Substitutions in a minibinder against a DUF302 domain-containing protein

The starting design is a minibinder with three helices, modelled against a helical face of a DUF302 domain-containing protein from unclassified Thermoplasmatales. All structures and binding changes here are computed rather than measured, and reflect how a prediction rates each variant's interface.

Target sequence, possibly a single domain of the protein: MPDGLYYREFASPFEKVLEDVKSKLVDSGFTVFAVIDHRKAAASVGMDMFPATVIIFGNPAGGTNLMKESPTMAIDMPSRILVLGNGATKVFFNKMEYVKERHSPGEKSEIGSKFDLKVIGLLESLA

Starting binder sequence: MTRREILAALEREYRRLLRYLAKNMPLDFMPDDDDSDYDPEVDRVFRRALALQRFLQRNGFIN

The binder has 63 residues, so any higher number belongs to the target; lower-numbered target residues are identified as such. From the binder's first helix, Leu18 and Leu21 lie against target Leu117, while Arg15 forms a salt bridge with Glu124. In the second helix, Leu27 and Phe29 meet target Phe30. The third helix rests Phe46 and Leu50 on Ser113 and Leu117, and pairs Arg47 with Glu110. Each mutant is built on the best design so far, and its substitutions are kept only if predicted binding improves.

The predicted effect of F29Y+M30A+F46Y on binding is strongly negative. Binder Phe29 nestles among target Phe30, Ile111, Lys114, Phe115 and Lys118, whereas Tyr29 retains only Lys114. Ala30 loses the contacts of Met30, although Tyr46 gains a hydrogen bond to Glu110. The added hydroxyl at position 29 may fit poorly in the largely nonpolar site that the ring occupies in this pose.

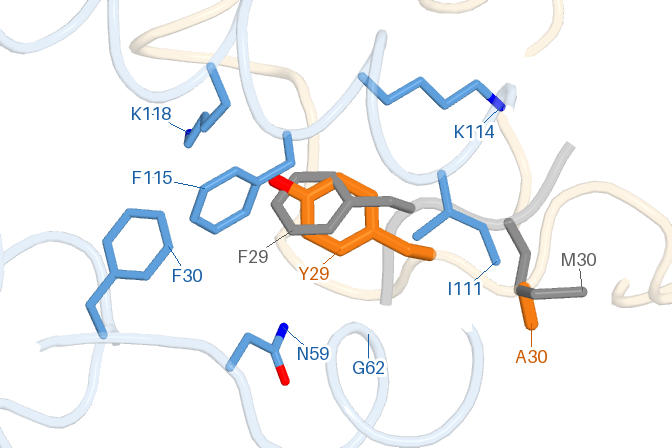
F29Y and M30A near target Phe30, Ile111, Lys114 and Phe115, with old side chains in gray, new ones in orange and target residues in blue. The close-ups each come from a single predicted structure, whose polar contacts are dashed; the text follows the consensus of the predictions, so the two can differ.

A22G+F29Y+Q57E is a predicted loss for binding. Tyr29 again keeps only Lys114, and Gly22 gives up the alanine's contact with Gly121 and Leu122. A new salt bridge from Glu57 to Lys95 apparently does not make up for the lost packing.

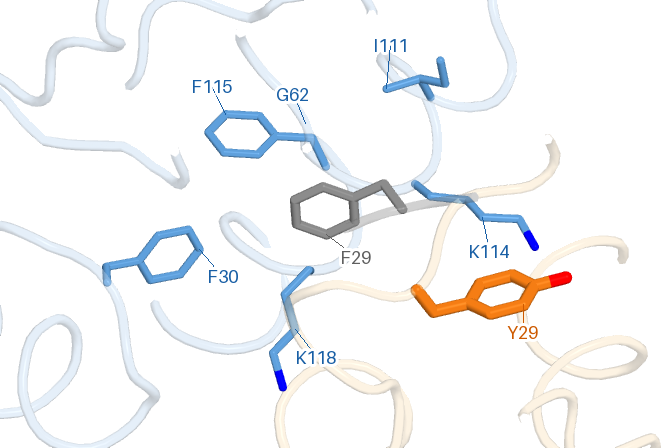
F29Y beside target Phe30, Ile111, Lys114 and Phe115.

Modelled binding after L27Q+R54Y+N63S is far worse than that of the starting design. The polar Gln27 hydrogen-bonds to the backbone of target Gly29 but leaves target Phe30, Asn59 and Lys118. Tyr54 cannot replace the arginine's salt bridge to Glu97, and Ser63 loses the hydrogen bond to the backbone of target Tyr7. Any of these could contribute.

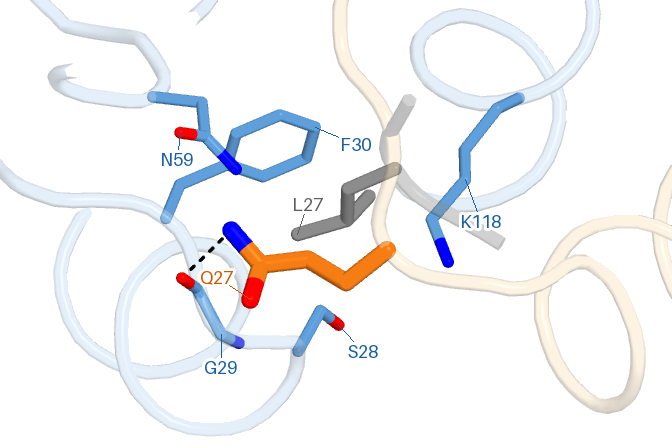
L27Q with target Gly29, Phe30, Asn59 and Lys118.

Relative to the starting design, L18A+A22G+F46Y is predicted to make a better binder. Ala18 only grazes the target helix, but binder Tyr14 now reaches Leu117, and Arg15 and Arg19 lie against Glu124. Gly22 preserves the backbone hydrogen bond to Lys118, while Tyr46 extends the ring's contacts to Glu110. Smaller side chains may let the first helix settle more favorably. This becomes the best design so far.

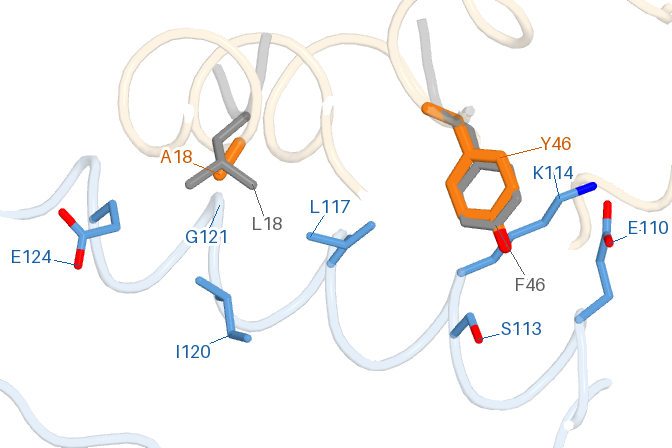
F46Y and L18A along target Glu110, Lys114, Leu117 and Gly121.

With A18F+K23R+D28S, computed binding gets much worse. Phe18 covers Leu117, Ile120, Gly121 and Glu124, but Tyr14 leaves Leu117 and Arg15 loses its salt bridge. Positions 23 and 28 had little contact to lose. The large ring plausibly makes its own contacts at its neighbors' expense.

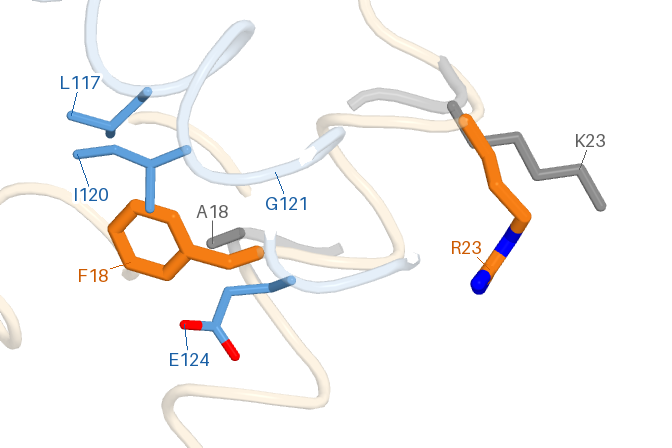
A18F and K23R with target Leu117, Ile120, Gly121 and Glu124.

The M30A+P31F+D33Q mutant is expected to bind the target better. Where Pro31 made no lasting contact, Phe31 fits against target Phe30, Asn59, Gly62 and Phe115, a patch that likely suits an aromatic ring. Ala30 forms a main-chain hydrogen bond with Phe115 and touches Lys118. Gln33 only brushes the target, but neighboring Asp32 gains a salt bridge to Lys114. All three substitutions are carried forward.

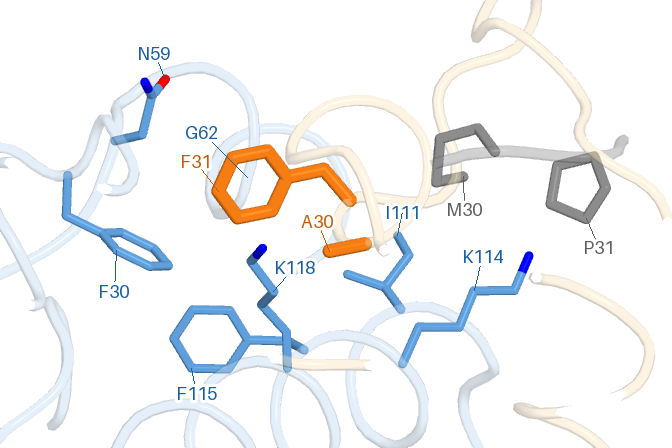
P31F and M30A near target Phe30, Asn59, Gly62 and Phe115, with the old binder overlaid on the new pose.

The computed effect of G22I+D32F+Y46K on binding is strongly negative. The binder can no longer be placed reliably, so its new contacts are unknown. Possible causes are crowding at position 22, removal of the Asp32 charge that paired with Lys114, and loss of the Tyr46 ring from Leu117.

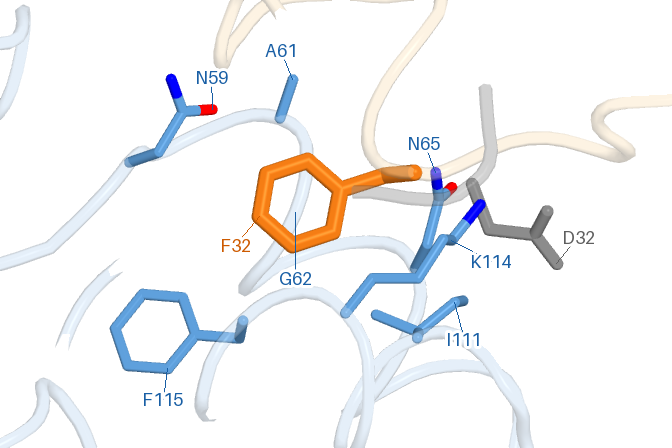
D32F with target Asn59, Ile111, Lys114 and Phe115.

F29Y+A30M+Q33D is predicted to be binding-neutral and is not kept. By now Phe29 touches only Lys114, a contact that tyrosine preserves. Met30 trades the main-chain bond with Phe115 for packing against Lys114 and Phe115, while Phe31 slips off Phe115 and Asp33 stays clear of the target. The gains and losses seem to cancel.

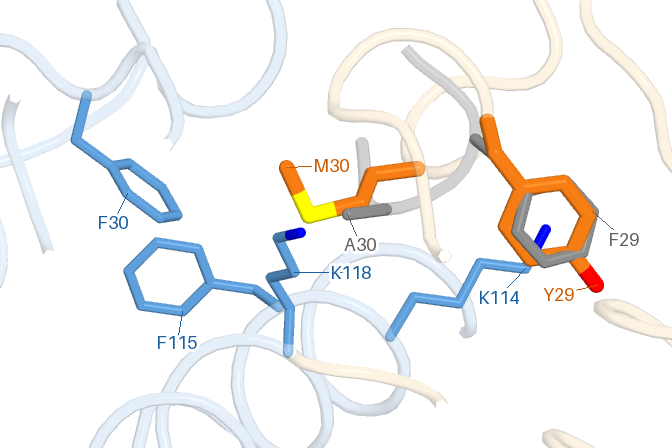
A30M and F29Y beside target Phe30, Lys114, Phe115 and Lys118.

Predicted binding after Y14D+L21N+F29Y is far worse than that of the best design so far, and no trustworthy arrangement of the complex emerges. Tyr14 and Leu21 both lay against Leu117, so short polar replacements probably strip away part of its hydrophobic cover.

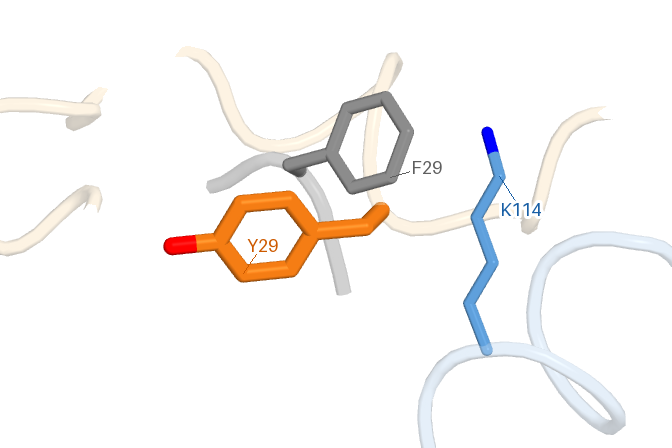
F29Y beside target Lys114, with the mutant overlaid on the earlier design's pose.

Relative to the best design so far, R19E+A30Q+R47Y makes a poorer binder in the prediction. Glu19 stays on Ser125 but leaves Glu124, perhaps through charge repulsion. Tyr47 reduces the salt bridge with Glu110 to a hydrogen bond. Gln30 loses the main-chain bond to Phe115, and Phe31 moves off target Asn59 and Gly62.

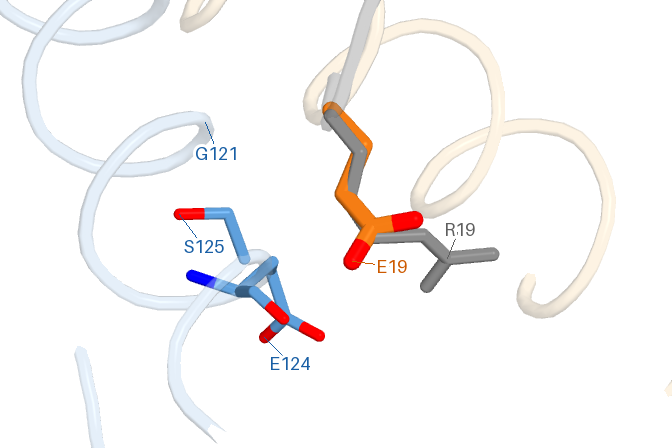
R19E near target Gly121, Glu124 and Ser125.

With F29Y+D37G+D43V, modelled binding gets better. Direct contacts do not explain this: Tyr29 touches Lys114 as phenylalanine did, and positions 37 and 43 make no persistent contact before or after. The binder's loop does rearrange, with Asp35 taking over the Lys114 salt bridge, Asp32 forming a backbone hydrogen bond to that lysine, and Gln33 reaching Ile111. The benefit may therefore be indirect. This mutant becomes the best design so far.

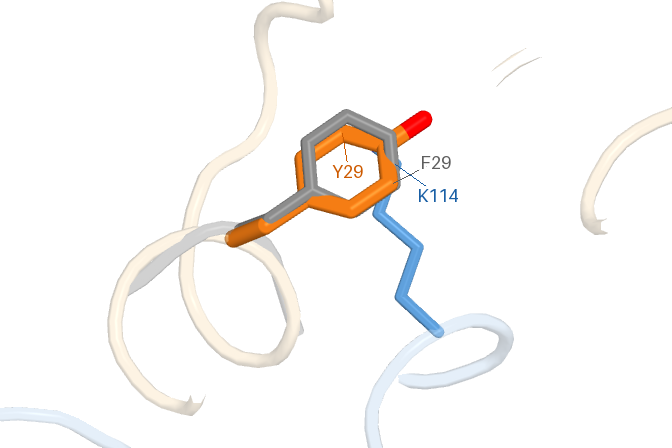
F29Y next to target Lys114.

The D34Y+D35A+N63Y mutant is expected to bind much worse, and its position on the target is uncertain. Asp34 had little contact, but Asp35 paired with Lys114, and Asn63 hydrogen-bonded to target Pro2, Leu5 and Lys95. Disturbing either polar attachment could account for the drop.

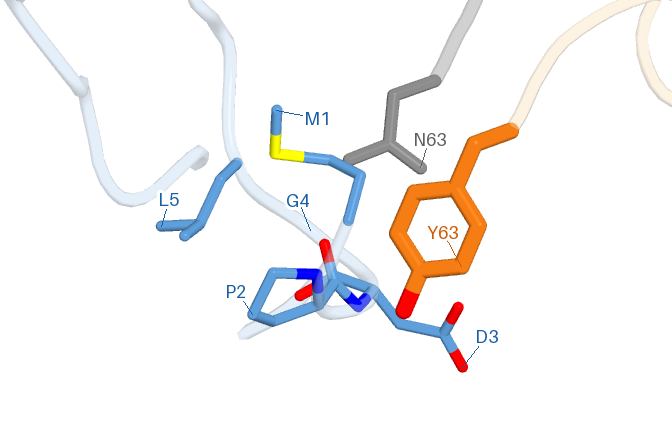
N63Y near target Met1 through Leu5, with the mutant overlaid on the earlier design's pose.

The predicted effect of M25Q+D32W+N63H on binding is strongly negative, with no dependable pose to interpret. Met25 lay along Lys114 and Lys118, whose long hydrocarbon stems may suit methionine better than glutamine. The bulk of Trp32 and the replacement of hydrogen-bonding Asn63 are also possible causes.

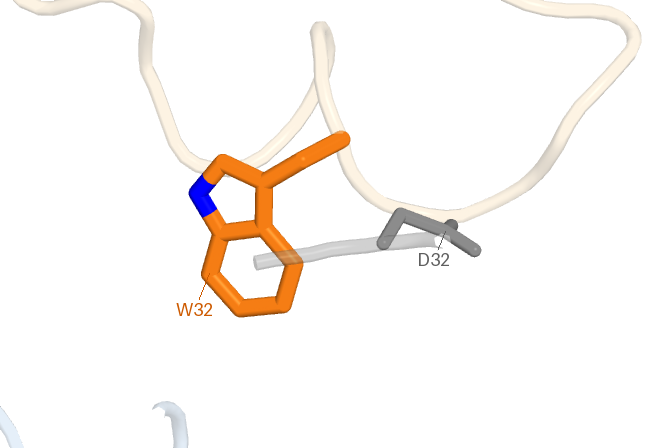
D32W, overlaid on the earlier design's pose, with no target residue near enough to draw.

K23A+F31Y+Q33D is computed to be binding-neutral and is not kept. Tyr31 retains the phenylalanine's partners, reaches Leu66 and hydrogen-bonds to the backbone of target Asn59. Asp33 adds hydrogen bonds to Ser109 and the Glu110 backbone, while Ala23 sits clear of the target and Ala30 loses Lys118. New hydrogen bonds may only repay the cost of taking polar groups out of water.

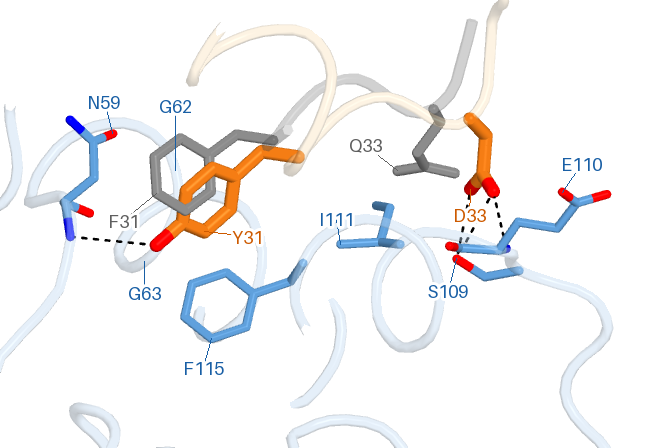
F31Y and Q33D among target Asn59, Gly62, Ser109, Ile111 and Phe115.

Modelled binding after A18K+L21F+G22M is far worse than that of the best design so far. Lys18 forms a salt bridge with Glu124, Phe21 stays on Leu117, and Met22 reaches Gly121 and Leu122. However, Arg15 and Arg19 lose their packing around Glu124, again suggesting that bulk on this face unseats the first helix.

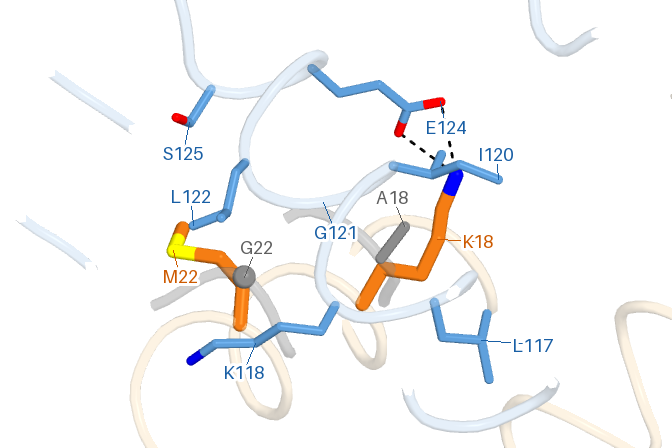
G22M and A18K along target Leu117, Gly121, Leu122 and Glu124.

Relative to the best design so far, M25E+F31I+D32Y is predicted to make a much poorer binder. The modelled complex is too uncertain to show why. The substitutions put a charge in place of the nonpolar Met25, remove the ring that met Phe115, and again replace Asp32 with an aromatic residue.

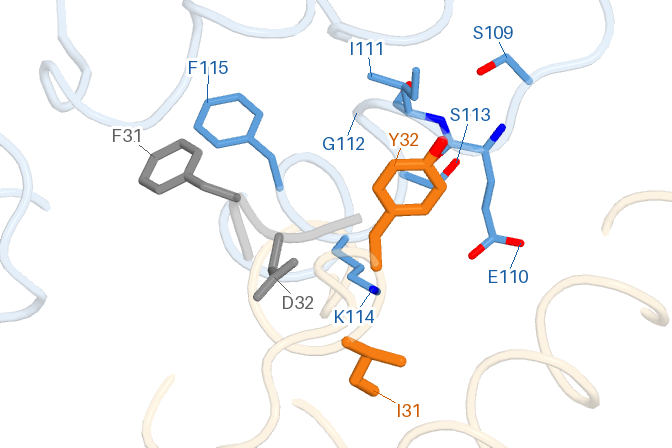
F31I and D32Y near target Ile111, Lys114 and Phe115, overlaid on the earlier design's pose.

With L21Y+M25Y+Y46N, computed binding gets much worse. Asn46 keeps only Lys114, giving up Ser113, Leu117 and the hydrogen bond to Glu110. Tyr21 adds contact with Lys118, but Tyr25 loses the methionine's packing and Tyr14 leaves Leu117. Thinner nonpolar cover on the target helix is a likely cost.

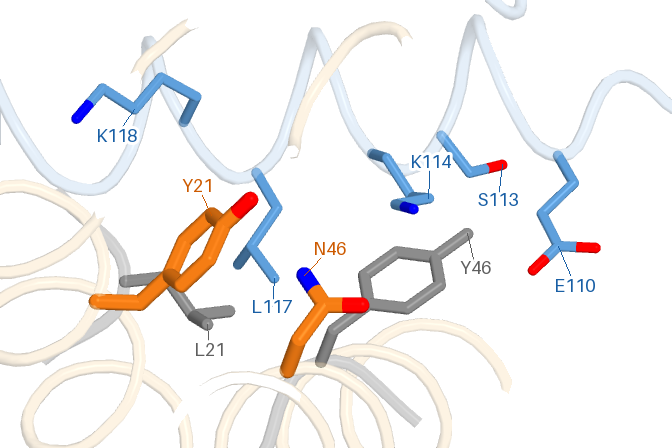
Y46N and L21Y with target Glu110, Lys114, Leu117 and Lys118.

The M25W+A30Y+Y46M mutant is expected to bind far worse. Trp25 reaches Leu117, but Met46 retains only Lys114. Tyr30 exchanges its predecessor's hold on Phe115 and Lys118 for target Asn59, and Gly22 loses its backbone hydrogen bond. The larger side chains at 25 and 30 may prevent close approach of the main chain.

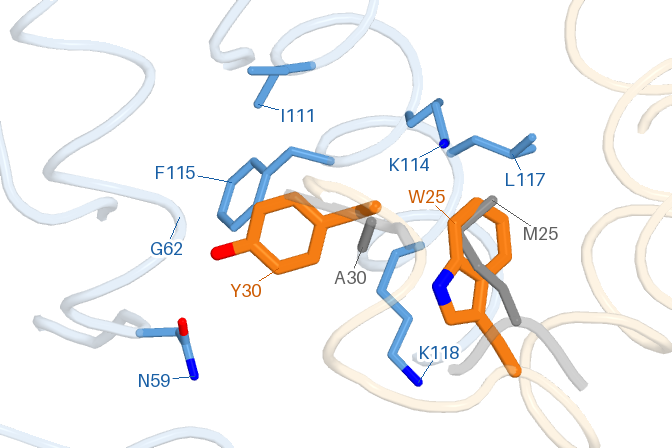
A30Y and M25W near target Asn59, Lys114, Phe115 and Lys118.

The predicted effect of Q33D+S36E+Y46F on binding is neutral, so the substitutions are not kept. Phe46 covers the same surface without the hydrogen bond to Glu110, suggesting that the ring matters more than the hydroxyl. Asp33 gains hydrogen bonds to Ser109 and Glu110, which could mask a cost, while Ala30 loses its contacts and Glu36 stays off the target.

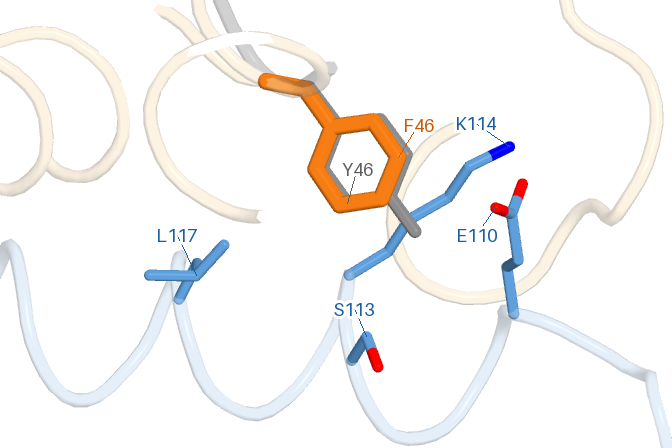
Y46F against target Glu110, Ser113, Lys114 and Leu117.

The best design overall carries L18A+A22G+F29Y+M30A+P31F+D33Q+D37G+D43V+F46Y. Its interface is modelled with confidence, and it is predicted to bind far better than the starting design.

Final binder sequence: MTRREILAALEREYRRLARYLGKNMPLDYAFDQDDSGYDPEVVRVYRRALALQRFLQRNGFIN

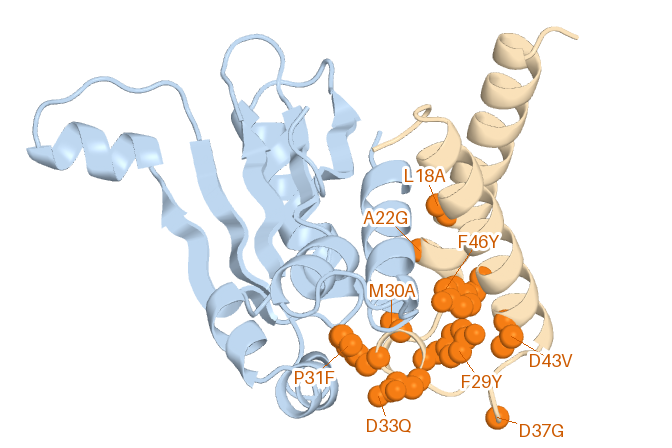
The whole final complex, with the target in pale blue, the binder in pale orange and side chains that differ from the start as orange spheres.

Because every mutant combines substitutions, preferences at single positions are inferences. The predictions favor hydrophobic cover over target Leu117 and the stems of Lys114 and Lys118, supplied by binder Tyr14, Leu21, Met25 and either tyrosine or phenylalanine at 46. They also favor phenylalanine or tyrosine at 31, against target Asn59, Gly62 and Phe115, with Leu27 on target Phe30. Small residues suit positions 18 and 22, and alanine suits 30, although methionine is tolerated there. Around this core, the favored design pairs Arg15 with Glu124, Arg47 with Glu110 and a loop aspartate with Lys114. It also keeps Arg19 beside Glu124 and Asn63 at the target's N-terminus.

The predictions disfavor mutants with bulky side chains at 18 or 22, aromatics at 21, 25, 30 or 32, a nonaromatic residue at 46, or a replacement for Asn63. The same goes for small polar or charged residues in place of the hydrophobic cover. Tyrosine at 29 appears to depend on context: it is best avoided while that ring sits against target Phe30 and Phe115, but is accommodated once it touches only Lys114.